Researcher: A phenylalanine sits beside a proline at the end of a helix in this site on the Toprim domain of recombination protein RecR, from Synechocystis sp. The binder is an antibody Fv.

The target sequence is: SVICVVSDPRDVIALEKTREFRGKYHVLGGVISPMDGIGPEQLTIQPLLHRVSQPEIKEVILAISPSVEGETTTLYLGKLLQPFTKVTRIAFGLP

The starting design is: VH: QVQLQESGPGLVKPSQTLSLTCSFSGFSLNTRMVLNGWIRQPSGKGLEWLAYINYKDNKYYNPSLKSRLTISKDTSKNQVSLKITSVTAADTAVYFCARINYEGAEYWGQGTLVTVSS VL: DIQMTQSTSSLSASVGDRVTITCRASQRIGDSLAWYQQKPGKAVKLLIYYASSLYSGVPSRFSGSGSGTDYTLTISSLQQEDFATYFCQQLLGRQHTFGQGTKLEIK

Predicted complex (target, then binder):
Amino acid sequence: SVICVVSDPRDVIALEKTREFRGKYHVLGGVISPMDGIGPEQLTIQPLLHRVSQPEIKEVILAISPSVEGETTTLYLGKLLQPFTKVTRIAFGLP
Amino acid sequence: QVQLQESGPGLVKPSQTLSLTCSFSGFSLNTRMVLNGWIRQPSGKGLEWLAYINYKDNKYYNPSLKSRLTISKDTSKNQVSLKITSVTAADTAVYFCARINYEGAEYWGQGTLVTVSS
Amino acid sequence: DIQMTQSTSSLSASVGDRVTITCRASQRIGDSLAWYQQKPGKAVKLLIYYASSLYSGVPSRFSGSGSGTDYTLTISSLQQEDFATYFCQQLLGRQHTFGQGTKLEIK
């Protein structure tokens, strides 16, 4: 099984419409934004770590929009997860 | 039931290679979401991570020591090994092996003292 | 590299006291922080993970708090067996650095 990480519930809908991914979704509830005072601790990262640890999970896909804040969030999650499990970035948003 | 046991030489002469082995029981070294590795503590001082290795054989080294460290695992023997080349008195420490998950270093061995002396 | 600083190297307290131990990170670590207890001759024990979560089997008198760069470990009512050295560790990067340690001495 694979978990696809997105920042917003609407991203789940968008990705389901593309039919590029079949699996579980995890919604972070935002992006890391120092300007807005949003740090990683305000996102659902601890629940994500718990879900990723489940034995049926084999890979995490990061599908966060490529804004400045989205890229920061993607890099943070990559640093956190890559020693522990397979982490893949996916192109977000398409036709 | 997870147990970790360090094995080491006790005494090593300067400029030689220090070799350590950690034997694991109660789980597989091929477990996803787990790192296995080494931490040391010189007498009266703090803890210093050295190296860890994951289920896919990816290896991570402390940059300050990287040129002297080699970590490896032998899945058939359920062992993780560390070599430190060109040792000096600064490498005298208690060496711990540890099993690490996203929560932290969950299991530690009791440690083995290695003294670097002529 | 993310540096972890425990500003107090040693402190003394009496059984029953409330004790706090602090740890500061050189940058934000997103609560990717663990606390450990080390006693002479004993295996190191994980106490707190993800800054505030109590590890299984750890007495409830231990708690963790803080966010961003500033974190604390609290022992609400110090027991005789709590005499030990306490370390923080960050787990955000690939370099899981430790604080210098705080030795808790019971009067």

Modeller: All structures and binding outcomes here are computed predictions, and none comes from an assay. Binder residues carry HC or LC, for heavy or light chain, and unlabelled residues are the target's. Numbering is sequential along each chain. Each design is compared with the parent, the best design so far.

Researcher: HC Tyr102 rests on Leu49, while LC Ser32 grazes Tyr76 and Leu80. For predicted binding, is HC Y102T/LC S32L an upgrade or a downgrade?

Modeller: Neither; a sideways move, so the start remains the parent. HC Thr102 touches Leu49 and Phe84, and LC Leu32 meets Leu80, but LC Ser53 loses its hydrogen bond to Gln46. Gains and losses may cancel.

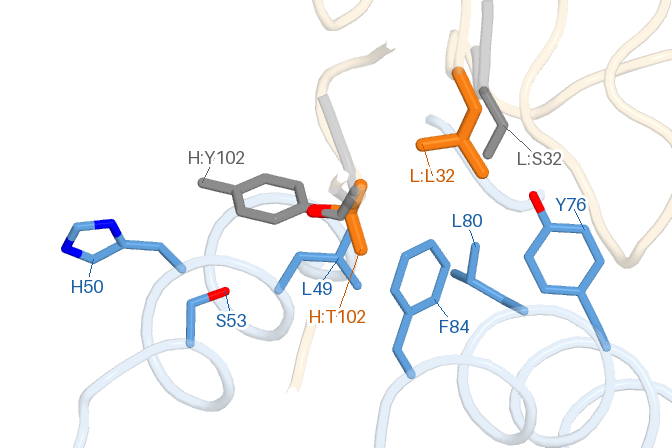
HC Y102T/LC S32L near Leu49, Tyr76, Leu80 and Phe84, with old side chains gray, new ones orange and target residues blue. Dashes in these pictures mark polar contacts in a single prediction; the text goes by what most predictions agree on, which may be fewer bonds.

Researcher: LC Arg94 hydrogen-bonds to Gln82. Is predicted binding lower or higher after LC R94S?

Modeller: Essentially the same. LC Ser94 only brushes Pro83, while LC Tyr50 gains a hydrogen bond to Tyr76. The bond to Gln82 appears dispensable.

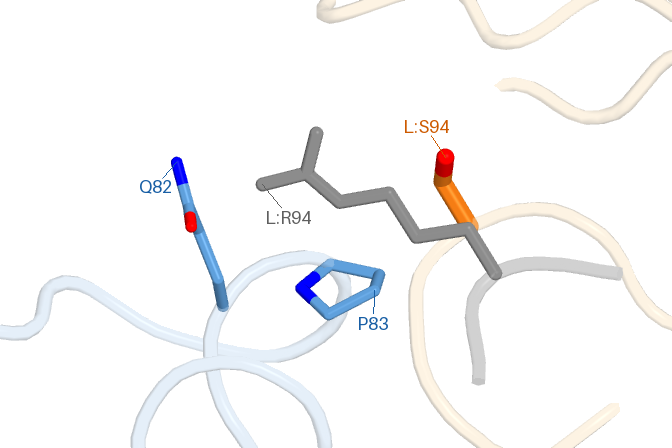
LC R94S beside Gln82 and Pro83.

Researcher: HC Tyr60 lies against Pro83, which HC Tyr52 just reaches. What happens to affinity with HC Y52F/Y60K?

Modeller: Predicted affinity falls sharply, and the binder has no reliable placement. Aromatic rings stack well on proline, so losing the ring of HC Tyr60 could be responsible, but the two changes cannot be separated.

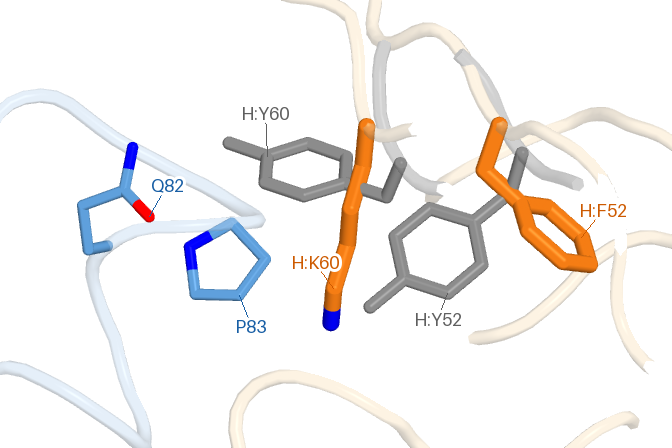
HC Y52F/Y60K with Gln82 and Pro83.

Researcher: HC Met33 nestles among Val52, Ser53, Phe84 and Thr85, with a backbone-to-backbone hydrogen bond to Phe84. HC Leu29 makes no consistent contact. Is HC L29F/M33L an upgrade or a downgrade?

Modeller: A large downgrade in predicted binding, with no trustworthy complex to inspect. Branched leucine may fit poorly where flexible methionine lies, or the added phenylalanine may distort their loop, CDR-H1.

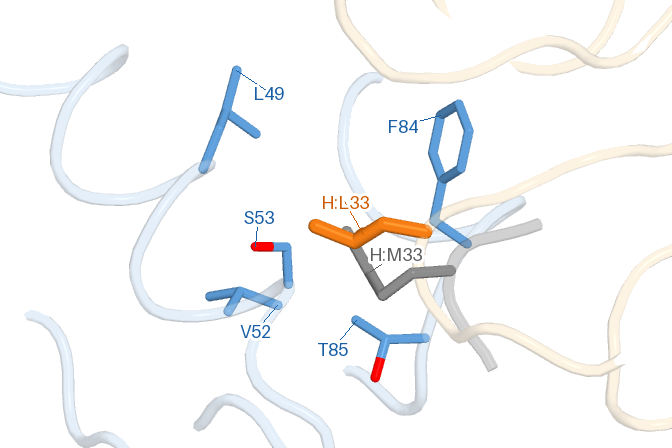
HC M33L among Val52, Ser53, Phe84 and Thr85.

Researcher: LC Tyr50 leans on Gln46 and Leu49. Is modelled binding lower or higher after LC Y50T?

Modeller: Neither; about the same. LC Thr50 keeps only Gln46, while LC Asp31 gains hydrogen bonds to Gln46 and Tyr76, which may make up for the missing ring.

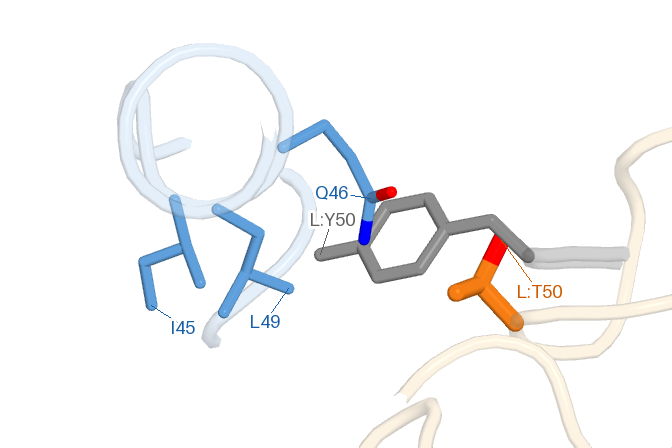
LC Y50T near Ile45, Gln46 and Leu49.

Researcher: HC Arg32 hydrogen-bonds to Thr85 and the backbone of Val52, Gln54 and Ile57, and lies along Ile57, Lys58 and Thr85. What does HC R32G do to affinity?

Modeller: Predicted affinity falls steeply. HC Gly32 merely skims Ser53, and HC Met33 loses its backbone bond to Phe84. Glycine has no side chain to bridge these target loops, and its flexibility probably loosens its neighbour too.

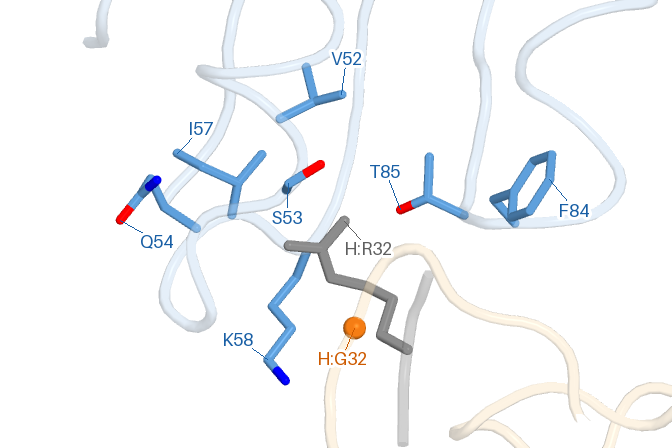
HC R32G with Val52, Gln54, Ile57, Lys58 and Thr85.

Researcher: Back to LC Arg94 and its bond to Gln82. For predicted binding, is LC R94G an upgrade or a downgrade?

Modeller: A sideways move. LC Gly94 scarcely reaches Pro83. As with serine, the result suggests that the long, charged side chain adds little here.

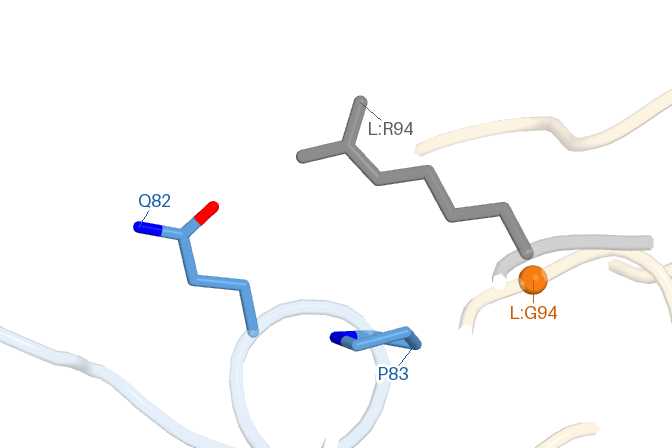
LC R94G next to Gln82 and Pro83.

Researcher: HC Met33 sits between Val52 and Phe84, and LC Tyr50 covers Gln46 and Leu49. Is binding lower or higher after HC M33W/LC Y50V?

Modeller: It is predicted to be much lower, and the binder's position becomes uncertain. Since LC position 50 tolerates threonine, which is shaped like valine, the likelier cause is a tryptophan too bulky for the methionine's space.

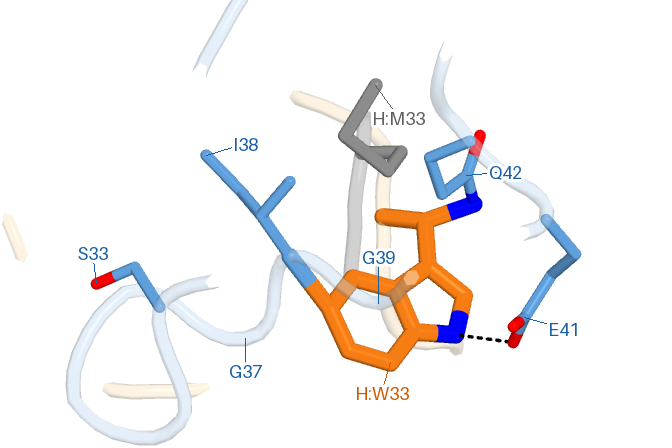
HC M33W, with the old binder laid onto the new pose, near target Ser33, Ile38, Glu41 and Gln42.

Researcher: HC M33L/LC R94H replaces that same methionine and the arginine bonded to Gln82. What happens to affinity?

Modeller: Computed affinity falls a long way, and no dependable pose emerges. Both designs containing HC M33L fare badly, while LC position 94 accepts other residues. That points toward the leucine without isolating it.

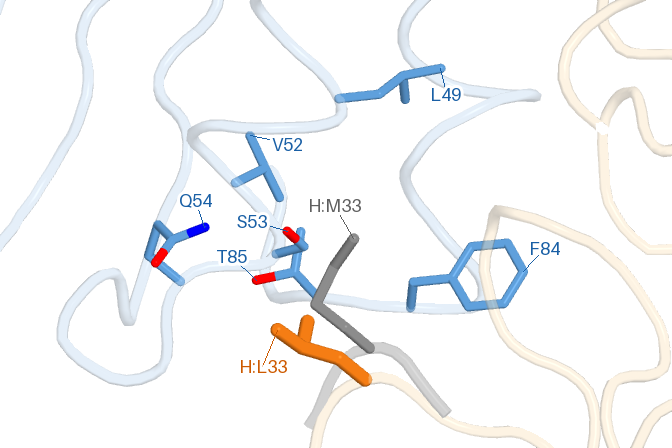
HC M33L beside Leu49, Val52, Phe84 and Thr85.

Researcher: LC Y50S takes the ring off Gln46 and Leu49. Is that an upgrade or a downgrade for predicted binding?

Modeller: Neither, so the parent is still the starting design. LC Ser50 hardly meets Gln46, while HC Tyr102 gains a hydrogen bond to His50 and HC Tyr52 settles on Pro83. Small adjustments elsewhere seem to absorb the loss.

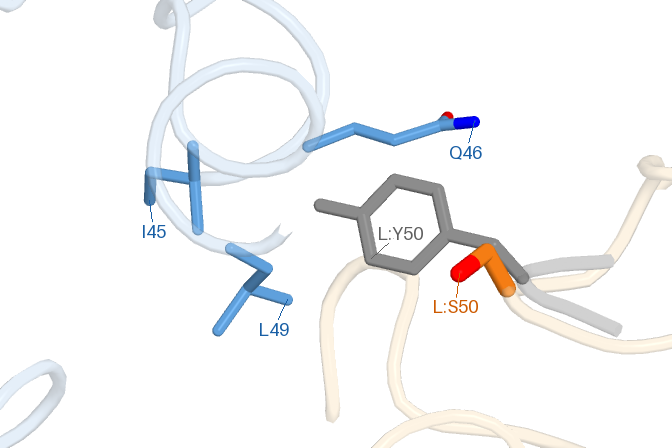
LC Y50S with Ile45, Gln46 and Leu49.

Researcher: HC Tyr102, in CDR-H3, contacts Leu49. Is predicted binding lower or higher after HC Y102W?

Modeller: Higher, and this design becomes the parent. HC Trp102 spreads across Gln46, Leu49 and His50 and hydrogen-bonds to Ser53. The larger indole probably suits this helix face because it covers more surface and offers a ring NH as a donor.

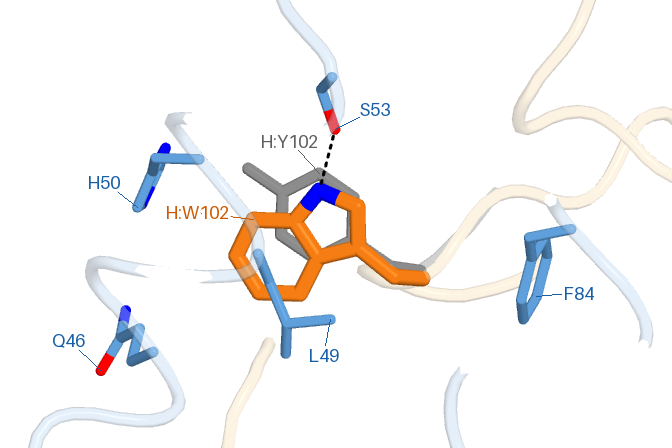
HC Y102W against Gln46, Leu49, His50 and Ser53.

Researcher: HC Trp102 now spans that helix, and LC Tyr49, in the framework, lightly touches Gln46 and His50. What happens to affinity with HC W102T/LC Y49N?

Modeller: Predicted affinity falls, so the parent stays. HC Thr102 meets Leu49 and Phe84 but lacks the bond to Ser53, LC Asn49 has no stable contact, and the salt bridge from LC Arg28 to Glu41 disappears. Reduced coverage of the helix is a likely cause, though the LC change may contribute.

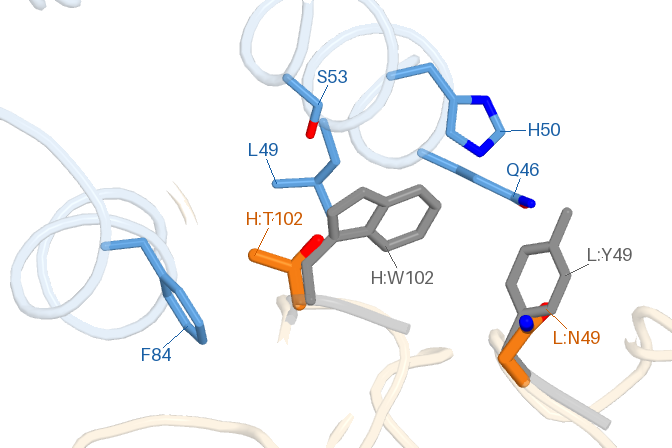
HC W102T/LC Y49N near Gln46, Leu49, His50, Ser53 and Phe84.

Researcher: HC Lys56 grazes Lys86, and HC Glu103 grazes His50. For predicted binding, is HC K56R/E103K an upgrade or a downgrade?

Modeller: An upgrade, and both changes enter the parent. HC Arg56 lies against Lys86, while HC Lys103 stays at the fringe of His50. Arginine's broad, flat end may give useful contact despite the like charges, but neither change is isolated, and the contacts explain the gain only weakly.

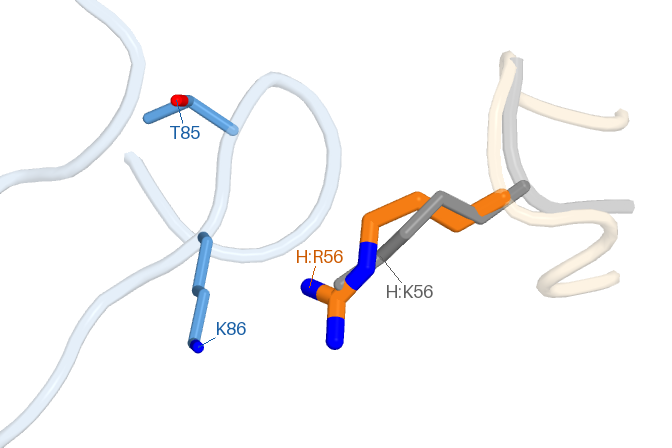
HC K56R beside Thr85 and Lys86.

Researcher: HC Arg32 holds the backbone around Gln54, and HC Met33 now touches Val52, Phe84 and Thr85. Is modelled binding lower or higher after HC R32G/M33I?

Modeller: Far lower. HC Gly32 has no lasting contact, and HC Ile33 touches Ser53 and Phe84 without the backbone bond. HC Tyr55 and HC Arg56 also let go of Lys86. The glycine is very costly by itself, so the isoleucine's share is unclear.

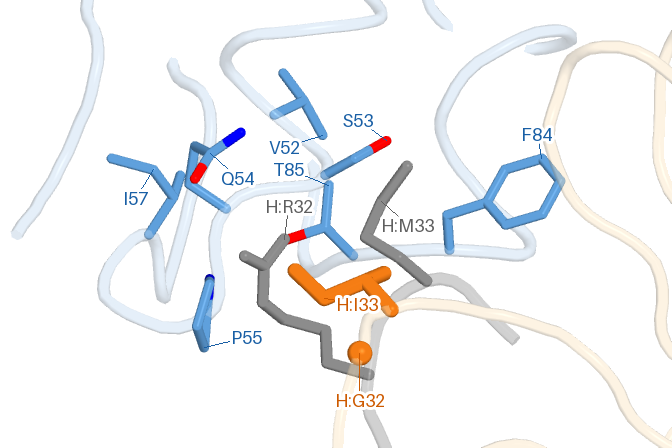
HC R32G/M33I among Val52, Ser53, Gln54, Ile57, Phe84 and Thr85.

Researcher: In this parent, HC Tyr55 rests on Thr85 and hydrogen-bonds to the Lys86 backbone, while HC Tyr52 has no regular contact. What does HC Y52L/Y55E do to affinity?

Modeller: Predicted affinity holds steady, and the parent is kept. HC Leu52 stays clear of the target, and HC Glu55 only brushes Phe84. HC Arg56 leaves Lys86 to bond with the backbone of Gln82 and Pro83, perhaps compensating.

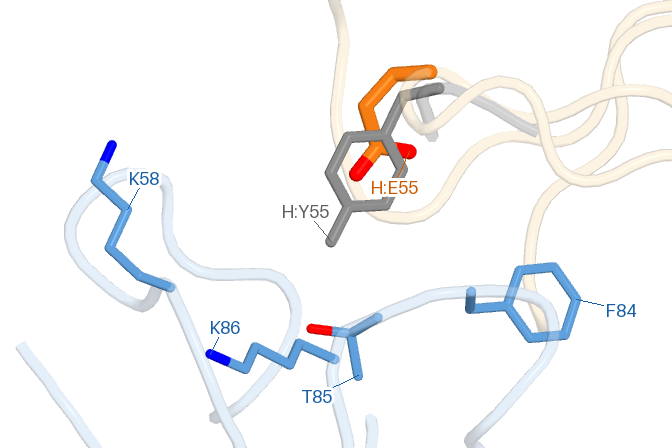
HC Y55E near Lys58, Phe84, Thr85 and Lys86.

Researcher: HC Met33 fits against Val52, Phe84 and Thr85, and HC Arg56 against Lys86. Is HC M33I/R56K an upgrade or a downgrade?

Modeller: A large predicted downgrade. HC Ile33 keeps the backbone bond to Phe84, but its side chain rests on Ser53 instead, and HC Lys56 makes no firm contact. HC Arg32 loses its bonds to the backbone of Val52, Gln54 and Ile57. Isoleucine branches close to the main chain and may displace that neighbour, although the return to lysine could also matter.

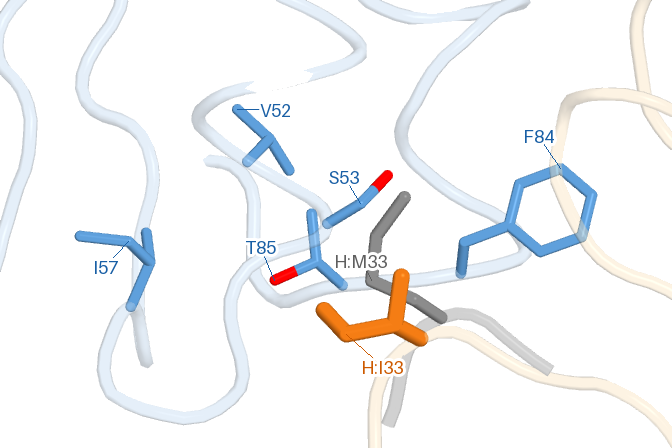
HC M33I with Val52, Ser53, Ile57, Phe84 and Thr85.

Researcher: HC Arg32 makes those backbone bonds and another to Thr85, while LC Ser32 just reaches Leu80. Is predicted binding lower or higher after HC R32Y/LC S32V?

Modeller: Essentially the same, so neither change is kept. HC Tyr32 lies along Val52, Ile57, Lys58 and Thr85, hydrogen-bonding to Thr85 and the Val52 backbone, and LC Val32 sits on Leu80. A large side chain with a polar tip seems able to stand in for arginine, possibly with help from the valine.

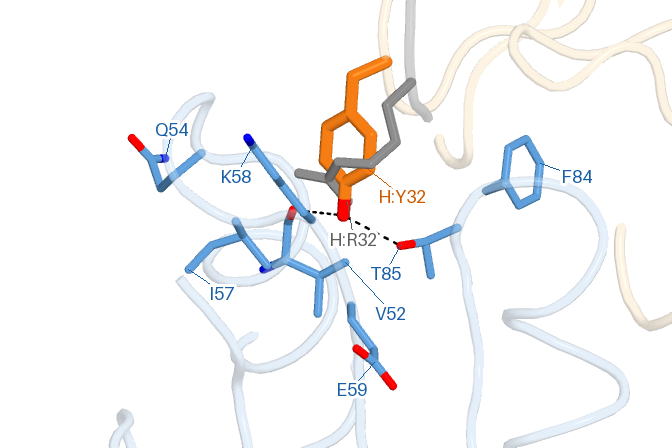
HC R32Y among Val52, Ile57, Lys58 and Thr85.

Researcher: HC Asn101 skims Phe84, and LC Arg94 has no persistent contact in this parent. What happens to affinity with HC N101T/LC R94S?

Modeller: Predicted affinity rises slightly, and both changes are kept. HC Thr101 still only skims Phe84, and LC Ser94 grazes Pro83. The contacts do not explain the gain, and although LC R94S is neutral in the starting design, neither change is isolated in this parent.

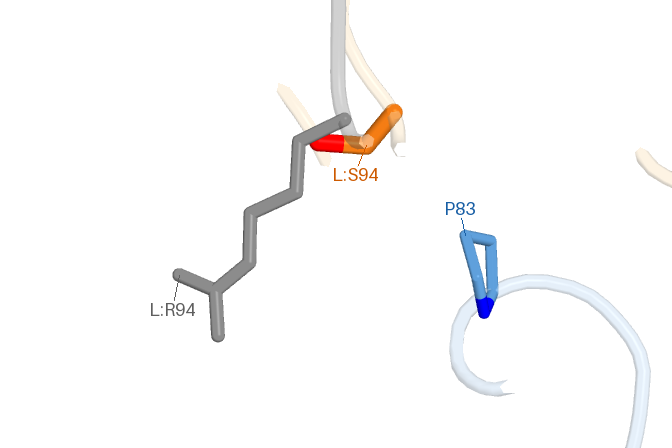
LC R94S beside Pro83.

Researcher: Which design is best overall?

Modeller: The one carrying HC K56R/N101T/Y102W/E103K and LC R94S. Its predicted binding is far better than the start's, and its interface is modelled with confidence.

Its sequence is: VH: QVQLQESGPGLVKPSQTLSLTCSFSGFSLNTRMVLNGWIRQPSGKGLEWLAYINYRDNKYYNPSLKSRLTISKDTSKNQVSLKITSVTAADTAVYFCARITWKGAEYWGQGTLVTVSS VL: DIQMTQSTSSLSASVGDRVTITCRASQRIGDSLAWYQQKPGKAVKLLIYYASSLYSGVPSRFSGSGSGTDYTLTISSLQQEDFATYFCQQLLGSQHTFGQGTKLEIK

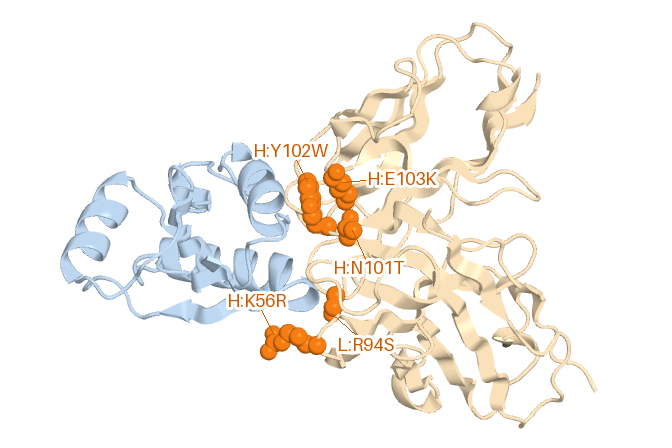
The whole final complex, with the target pale blue, the binder pale orange and side chains that differ from the start as orange spheres.

Researcher: So what does this target want from a binder?

Modeller: The predictions favor an interface carried mainly by HC. At HC position 32 they favor a large hydrogen-bonding side chain, arginine or perhaps tyrosine, reaching Thr85 and the backbone near Val52. HC position 33 appears to need flexible, unbranched methionine between Val52 and Phe84, and HC position 102 does best with tryptophan across the helix from Gln46 to Ser53.

Around these, HC Leu35, HC Asn54 and HC Tyr60 meet Pro83, and HC Arg56 with HC Lys103 is favored as a pair. LC positions 50 and 94 tolerate small residues. The predictions argue against glycine at HC position 32 and, on the evidence of combined changes only, against leucine, isoleucine or tryptophan at HC position 33 and against HC Y52F/Y60K.